User: The target is a bacterial ubiquitin Mut7-C domain-containing protein, possibly just one domain of it, and the binder is an antibody Fv.

Target: MPIITFNAFSFLQKKLKQKNIAYSNVTMDLAEGTCVSDLILGLGLTPGDVEVVFINGRVSSTNTIIADQDRIALVPHGTPGPYRVLLGFKNKQPDTLPRSE

Starting design: VH: EVQLLESGGGLVQPGGSLRLSCAASGFTFSSPEMSWVRQAPGKGLEWVSSIITAFNVEYYADSVKGRFTISRDNSKNTLYLQMNSLRAEDTAVYYCAREVTRRRRGRRSEIVWGQGTTVTVSS VL: QAVLTQPASLSASPGASASLTCTLRSGLNVGNYFIYWYQQKPGSPPQYLLRYLSDSNKQQGSGVPSRFSGSKDASANAGILLISGLQSEDEADYYCMIRHNFRNVFGGGTKLTVL

Modelled complex:
Amino acid sequence: MPIITFNAFSFLQKKLKQKNIAYSNVTMDLAEGTCVSDLILGLGLTPGDVEVVFINGRVSSTNTIIADQDRIALVPHGTPGPYRVLLGFKNKQPDTLPRSE
Amino acid sequence: EVQLLESGGGLVQPGGSLRLSCAASGFTFSSPEMSWVRQAPGKGLEWVSSIITAFNVEYYADSVKGRFTISRDNSKNTLYLQMNSLRAEDTAVYYCAREVTRRRRGRRSEIVWGQGTTVTVSS
Amino acid sequence: QAVLTQPASLSASPGASASLTCTLRSGLNVGNYFIYWYQQKPGSPPQYLLRYLSDSNKQQGSGVPSRFSGSKDASANAGILLISGLQSEDEADYYCMIRHNFRNVFGGGTKLTVL
Repeated sequence: MPIITFNAFSFLQKKLKQKNIAYSNVTMDLAEGTCVSDLILGLGLTPGDVEVVFINGRVSSTNTIIADQDRIALVPHGTPGPYRVLLGFKNKQPDTLPRSE
Repeated sequence: EVQLLESGGGLVQPGGSLRLSCAASGFTFSSPEMSWVRQAPGKGLEWVSSIITAFNVEYYADSVKGRFTISRDNSKNTLYLQMNSLRAEDTAVYYCAREVTRRRRGRRSEIVWGQGTTVTVSS
Repeated sequence: QAVLTQPASLSASPGASASLTCTLRSGLNVGNYFIYWYQQKPGSPPQYLLRYLSDSNKQQGSGVPSRFSGSKDASANAGILLISGLQSEDEADYYCMIRHNFRNVFGGGTKLTVL
């Protein structure tokens, strides 16, 4: 059972606040086999809301299976470049979200 | 050791209703997923419904959507399935299953199954 | 097209090995899923055996003998349950399952006969 730390940034915070969902350093207990796209949909977001996903400081795909103690950051479109550096982005190959069916 | 016990099965006419219960005993640190799975006589396993606790959302198989409602009572450590508008094809043994862990971070979760309760929908 | 396909039956001799397959439909990649395995004996509820994502991310159920193991065949898009050192009590129905879009999807099951 993964226990993760979740963060959402920029206007994703506004969307989650409107839903009364916490968005900073949130601890979550996830079912085994949950992937990042499941997390996005479970939070009430759409694939189009999220430009980049970071798992433990690395850009990752949305079909990545979430592991115990993962630190997950959701970043919307239009996030300024300096914030990308501050968030510890070590890999500059951003992961694109799969198109929803 | 976590144990699950289903109850509330029985014989009911088509169009009738039943409410199934699944009481859990034993210690669990968390249950991130709780499910109902059914098995028609001589057939395989068919997923019916789940609660995903992290998001407090419920999911249903297409065959039961709109007729069945999954719910839980955390104070009684009990999972429920309200079954309305029952049909002959709903005849099955109904199992509850849970993802459970005994420690916060020492071990990965396991899936625990109950003993099943039989639902028969017949004229 | 079924999401998961299992052969309906398989036979093997005591002491031999059985390899049970669980094939995902085209459009799904076996590498992206935990493959869950359950054993069911006649008149009994299913029992959790194990789940397998990768060699570094797998879990054996409590009390499940080490002769049960999971793997994947990527070229066949299939999960595999290997049962080595077959014993007569291994005769049962075996189901695979995946979690897909928060739904639990079961295979049709394989009846293993130990002759």

How does this design sit on the target?

Expert: Every structure and binding outcome here comes from computational prediction rather than measurement. Numbering is sequential along each chain, and binder residues are marked heavy or light.

The target's Glu32 lies between the antibody chains. Its backbone hydrogen bonds with heavy Glu99, light Tyr36 and light Arg99, while its side chain forms a salt bridge with light Arg51. Heavy Ser30, Pro32, Thr101 and Ser109 gather around target Met1, and heavy Phe55 rests on a largely hydrophobic patch of target Met28, Leu39, Gly42 and Leu43. Light Phe34 and Leu53 meet target Ile65, and light Phe102 lies against target Asp38.

User: What happens with heavy Phe55Tyr and light Tyr36His together?

Expert: Predicted affinity decreases, so the start remains the incumbent, the best design so far. The first swap adds a hydroxyl at the hydrophobic patch, and the second shortens a side chain that reached the backbone of target Glu32. Either could be costly, but the variant has no reliable pose and their effects cannot be separated.

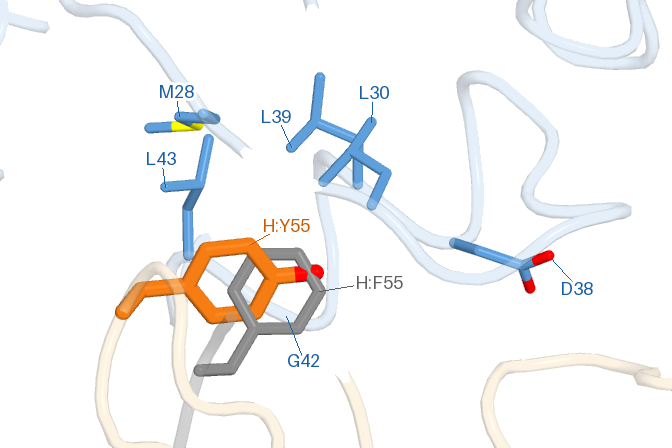
Heavy Phe55Tyr near target Met28, Leu39, Gly42 and Leu43, with the old side chain gray, the new one orange and target residues blue. Here and below, any dashes link polar atoms that lie close in one sampled model; the text follows the consensus of the predictions, so the two can differ.

User: What about heavy Glu99Asp with light Arg51Lys?

Expert: This variant ranks lower than the incumbent. Both original residues, in CDR-H3 and the light framework respectively, engage target Glu32. The swaps preserve charge but alter reach and hydrogen-bonding geometry, which may matter here, though no dependable pose shows how.

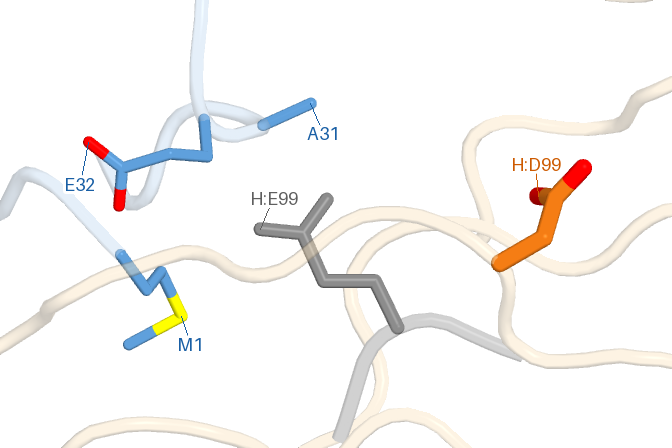
Heavy Glu99Asp laid onto the earlier pose, beside target Met1, Ala31 and Glu32.

User: And light Phe34Val, in CDR-L1?

Expert: Predicted affinity rises, and this becomes the incumbent. Phenylalanine touched target Glu32, Gly33 and Ile65, whereas valine touches only Gly33. Elsewhere, heavy Ser109 gains a hydrogen bond to the backbone of target Met1. The smaller side chain may let the rest of the interface settle better.

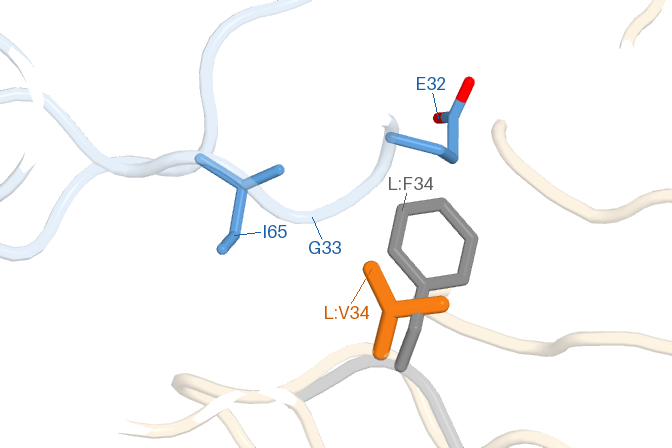
Light Phe34Val with target Glu32, Gly33 and Ile65.

User: How do light Asn32Asp and light Phe102Asn fare together?

Expert: They are predicted to strengthen binding greatly, and both carry forward. In CDR-L1, light Asn32 only grazed target Asn63 and Ile65, while aspartate sits against Asn63. In CDR-L3, light Phe102 lay against target Asp38 and Gly42. Asparagine stays against Asp38, hydrogen bonding to it through its own backbone and also bonding to that residue's backbone.

The backbone of light Asn101 now bonds to target Asp38 too, and light Val34 reaches target Ile65, although the heavy chain loses some packing with target Met1, Leu30 and Leu43. A polar loop plausibly suits Asp38 better than an aromatic ring does, but neither swap can be credited alone.

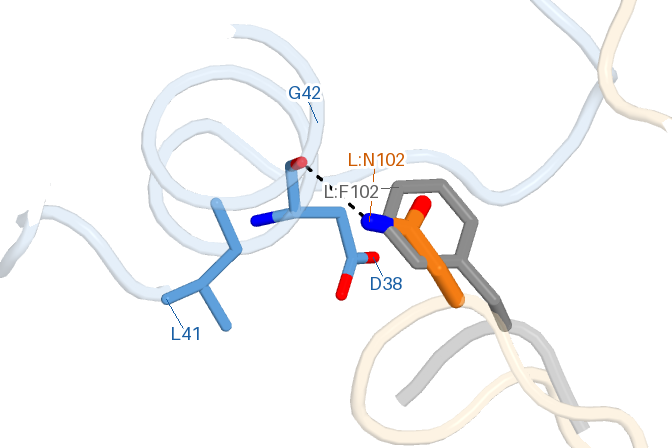
Light Phe102Asn with target Asp38, Leu41 and Gly42.

User: What does light Leu53Ala do in CDR-L2?

Expert: Predicted affinity falls sharply. Leucine rested against target Ile65, which alanine hardly reaches, and the pose shifts. That hydrophobic contact probably helps hold the antibody's orientation, and the incumbent keeps it.

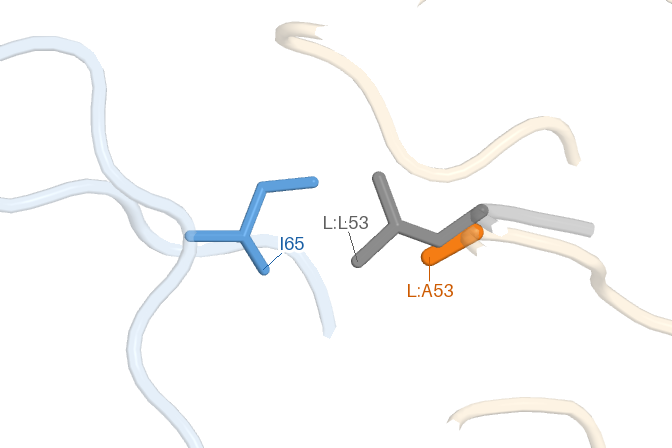
Light Leu53Ala beside target Ile65.

User: How about heavy Glu99Leu with light Val34Ile?

Expert: The pair ranks far below the incumbent, with no trustworthy pose. Leucine cannot make glutamate's side-chain hydrogen bond to the backbone of target Glu32, and isoleucine adds bulk where valine met target Gly33 and Ile65. Either or both could be responsible.

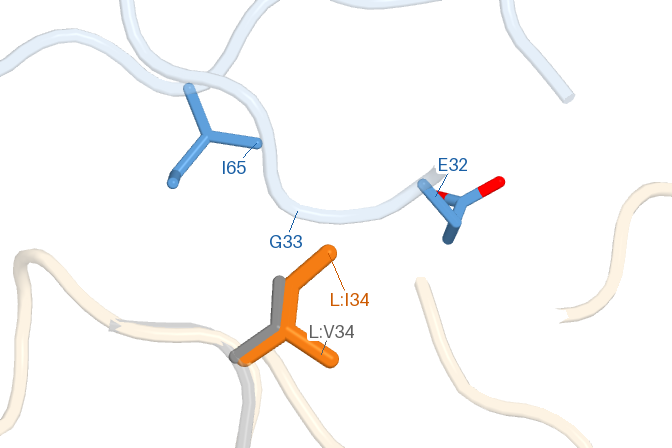
Light Val34Ile laid onto the earlier pose, near target Glu32, Gly33 and Ile65.

User: And light Val34Ala alone?

Expert: By the model, it is much less likely to bind, and its placement is uncertain. Alanine probably cannot cover target Gly33 and Ile65 as valine does. Since valine also outranked phenylalanine, the position appears to favor an intermediate size.

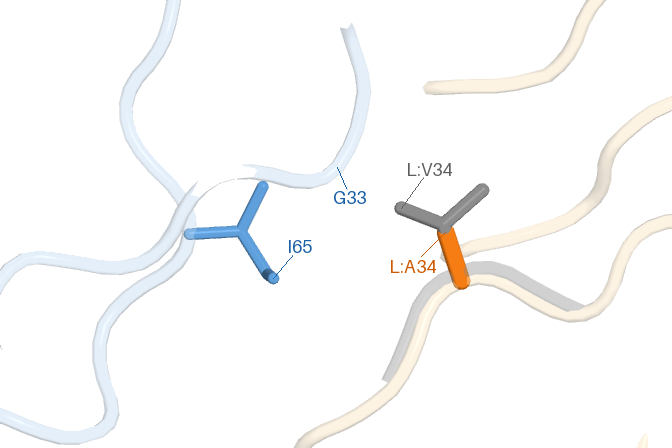
Light Val34Ala overlaid on the earlier pose, with target Gly33 and Ile65.

User: What comes of heavy Thr101Lys plus light Arg99Tyr?

Expert: Predicted affinity decreases steeply. A long, charged lysine replaces the compact threonine against target Met1, and a rigid ring replaces the arginine that bonded to the backbone of target Glu32. No clear pose emerges, and the cost cannot be assigned to either swap.

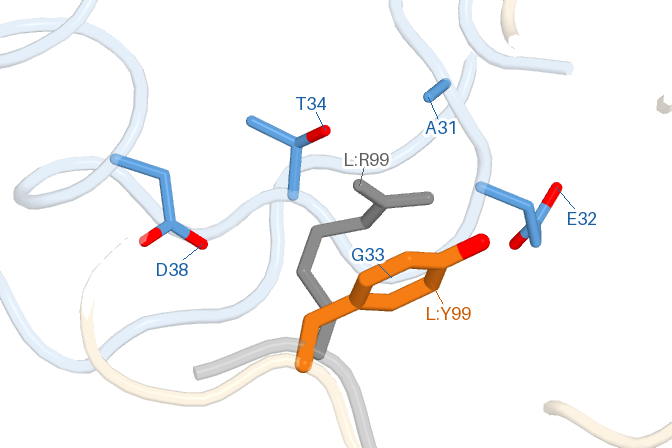
Light Arg99Tyr laid onto the earlier pose, near target Glu32, Gly33 and Asp38.

User: What about light Arg99Lys, in CDR-L3?

Expert: It is predicted to weaken binding greatly, so arginine stays. Positive charge alone seems insufficient. Arginine's longer reach and flat guanidinium group may be needed for the bond to the backbone of target Glu32, though the lysine variant gives no reliable structure to check.

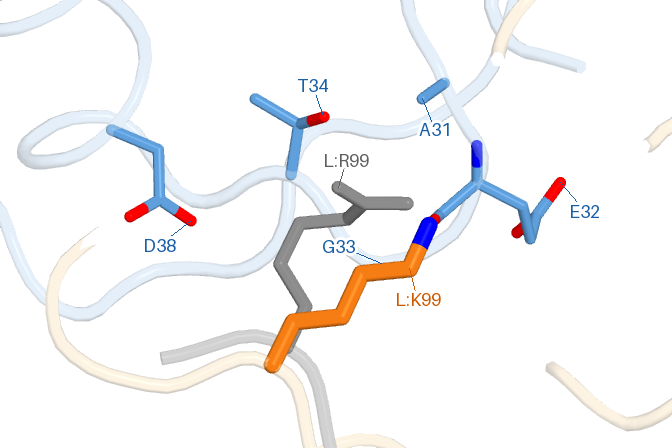
Light Arg99Lys overlaid on the earlier pose, near target Glu32, Gly33 and Asp38.

User: And heavy Pro32Met, in CDR-H1?

Expert: This variant ranks far lower and cannot be placed with confidence. In the incumbent, proline fits against target Met1 and Ala31. Its ring also restricts the backbone, so a long, flexible methionine may loosen the loop or crowd the site.

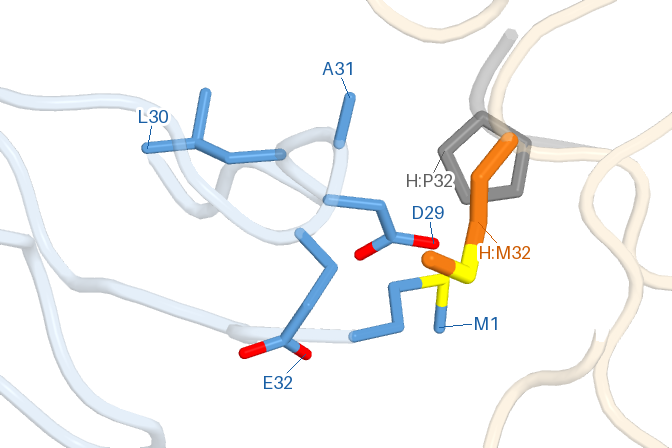
Heavy Pro32Met laid onto the earlier pose, with target Met1, Leu30 and Ala31.

User: How does heavy Arg107Thr fare in CDR-H3?

Expert: Predicted affinity falls a long way. The incumbent's arginine lies against target Ile3 and Asp68, forms a salt bridge with Asp68, and shares a backbone-to-backbone hydrogen bond with target Met1. Short, neutral threonine cannot supply that salt bridge, which may contribute, but its own pose is unresolved.

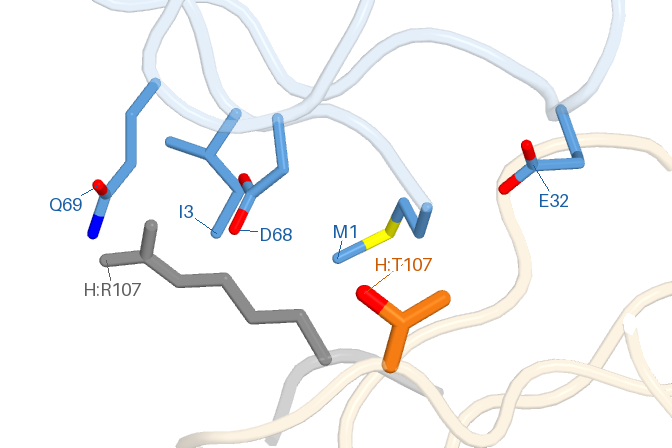
Heavy Arg107Thr overlaid on the earlier pose, with target Met1, Ile3 and Asp68.

User: What does heavy Val57Arg do in CDR-H2?

Expert: Predicted affinity increases, making this the new incumbent. Valine only brushed target Gly42, while arginine lies against it and hydrogen bonds to its backbone. Heavy Phe55 also gains contact with target Met28. Glycine leaves its backbone accessible, which probably suits a long hydrogen-bond donor.

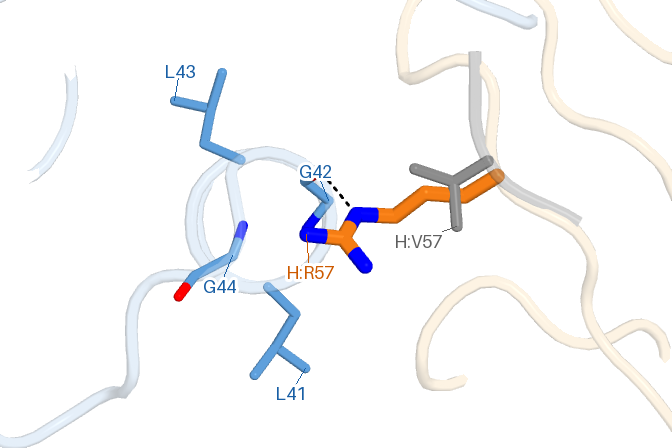
Heavy Val57Arg beside target Leu41, Gly42, Leu43 and Gly44.

User: And heavy Arg57Tyr?

Expert: It ranks much lower, so arginine is kept. Tyrosine still touches target Gly42 but lacks the hydrogen bond to its backbone. Together with the valine result, this suggests that the bond matters more than simply filling the space.

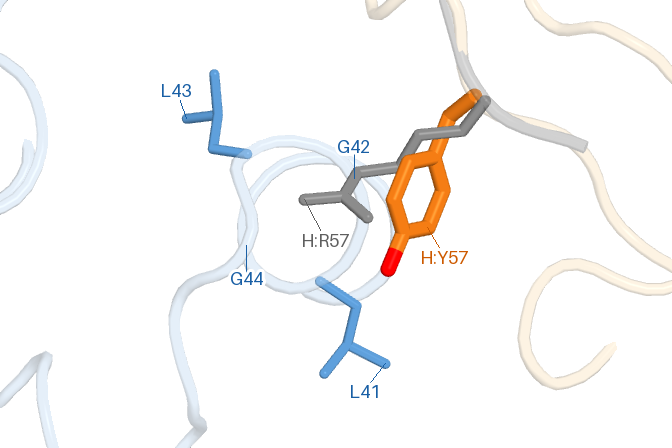
Heavy Arg57Tyr beside target Leu41, Gly42, Leu43 and Gly44.

User: What happens with heavy Phe55Arg?

Expert: The model finds it far less likely to bind and settles on no dependable pose. The incumbent's phenylalanine nestles among target Met28, Leu30, Asp38, Leu39 and Gly42. Burying a charge in this mostly nonpolar patch is probably costly, even with Asp38 nearby.

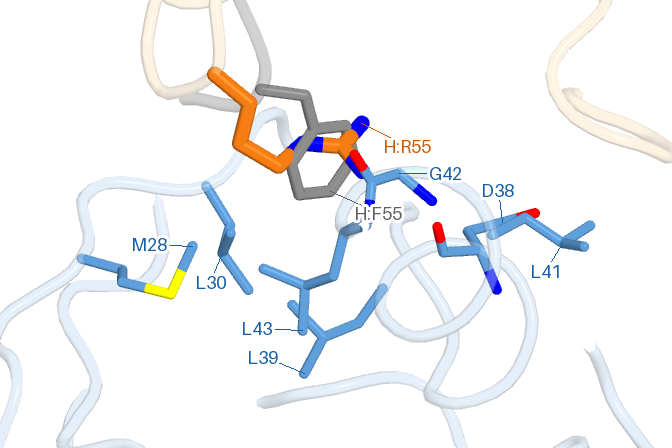
Heavy Phe55Arg laid onto the earlier pose, among target Met28, Leu30, Asp38, Leu39 and Gly42.

User: What about heavy Glu99Asp by itself?

Expert: Predicted affinity decreases. Glutamate contacts target Ala31 and Glu32 and bonds to the latter's backbone, whereas aspartate scarcely reaches either. Heavy Pro32 gains contact with target Leu30, but that apparently does not make up for a side chain one carbon shorter.

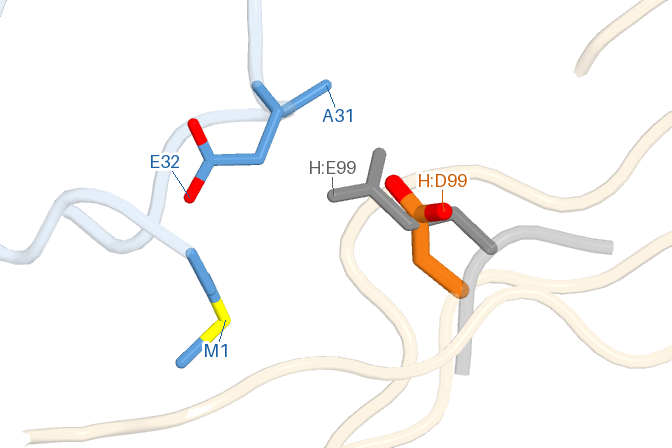
Heavy Glu99Asp with target Met1, Ala31 and Glu32.

User: And heavy Glu99Lys?

Expert: This swap is also predicted to weaken binding. Glutamate sits near the like charge of target Glu32, and lysine removes that pairing while keeping a bond to the backbone. However, light Arg99 trades its bond to target Glu32 for a salt bridge with target Asp38, and light Val34 leaves target Gly33. Those losses may outweigh the gains, which include a hydrogen bond between light Asp32 and target Asn63.

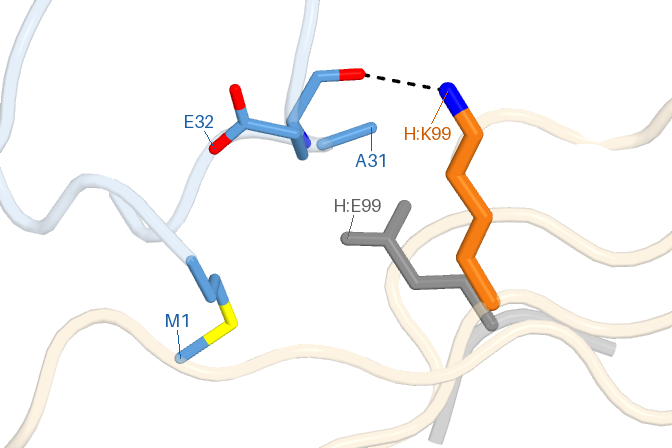
Heavy Glu99Lys with target Met1, Ala31 and Glu32.

User: How does light Asn102Ser fare?

Expert: Predicted affinity falls sharply. Serine keeps the bond from its own backbone to target Asp38, but loses asparagine's packing and its bond to that residue's backbone. Heavy Phe55 also loses contact with target Asp38, and heavy Arg57 no longer lies against target Gly42. Asparagine's longer amide side chain seems to steady this whole region.

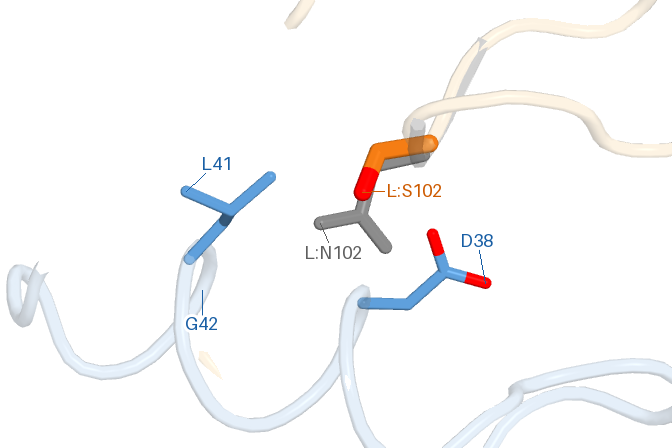
Light Asn102Ser with target Asp38, Leu41 and Gly42.

User: What about heavy Ala54Gln with heavy Tyr59Asn, both in CDR-H2?

Expert: The variant ranks far below the incumbent. Alanine skimmed target Met28, Asp29 and Leu30, while glutamine meets Met28 and bonds to the backbone of Asp29. Tyrosine grazed target Gly42, but asparagine makes no consistent contact. Heavy Phe55 exchanges target Leu30 and Asp38 for Leu43, while heavy Pro32 and Ser109 gain packing with target Leu30 and Met1 respectively. These mixed changes do not clearly explain the drop or single out either swap.

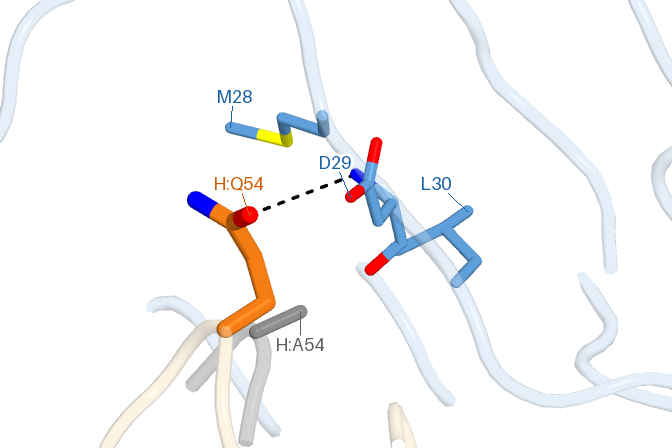
Heavy Ala54Gln with target Met28, Asp29 and Leu30.

User: Which design ranks highest overall?

Expert: The one carrying heavy Val57Arg with light Asn32Asp, Phe34Val and Phe102Asn. Its predicted affinity is far above the start's, and its interface is modelled with confidence.

Final design: VH: EVQLLESGGGLVQPGGSLRLSCAASGFTFSSPEMSWVRQAPGKGLEWVSSIITAFNREYYADSVKGRFTISRDNSKNTLYLQMNSLRAEDTAVYYCAREVTRRRRGRRSEIVWGQGTTVTVSS VL: QAVLTQPASLSASPGASASLTCTLRSGLNVGDYVIYWYQQKPGSPPQYLLRYLSDSNKQQGSGVPSRFSGSKDASANAGILLISGLQSEDEADYYCMIRHNNRNVFGGGTKLTVL

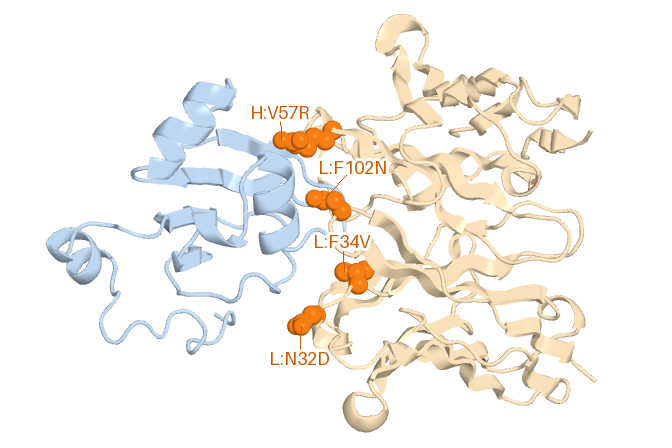
The whole final complex, with the target pale blue, the binder pale orange and side chains that differ from the start as orange spheres.

User: What does this target want from a binder?

Expert: The predictions favor side chains with the reach to hydrogen bond to its exposed backbone. At target Glu32, that means heavy Glu99, light Tyr36 and light Arg99, supported by a salt bridge from light Arg51, although light Tyr36 and Arg51 are only varied alongside other swaps. At target Asp38 it means the amide of light Asn102, and at target Gly42 the long donor of heavy Arg57.

Around those bonds, they favor closely fitted nonpolar groups: heavy Phe55 on the patch of target Met28, Leu30 and Leu39, heavy Pro32 against target Met1 and Ala31, and light Val34 and Leu53 at target Ile65. They also favor keeping heavy Arg107 beside target Asp68.

They disfavor a positive charge at heavy 55, alanine at light 34 or 53, and a bulky ring at light 34 or heavy 57. Shorter polar substitutes at heavy 99, light 99 and light 102 also rank lower, as does reversing the charge at heavy 99. At these polar positions, the predictions favor matching length and hydrogen-bond geometry over matching charge alone.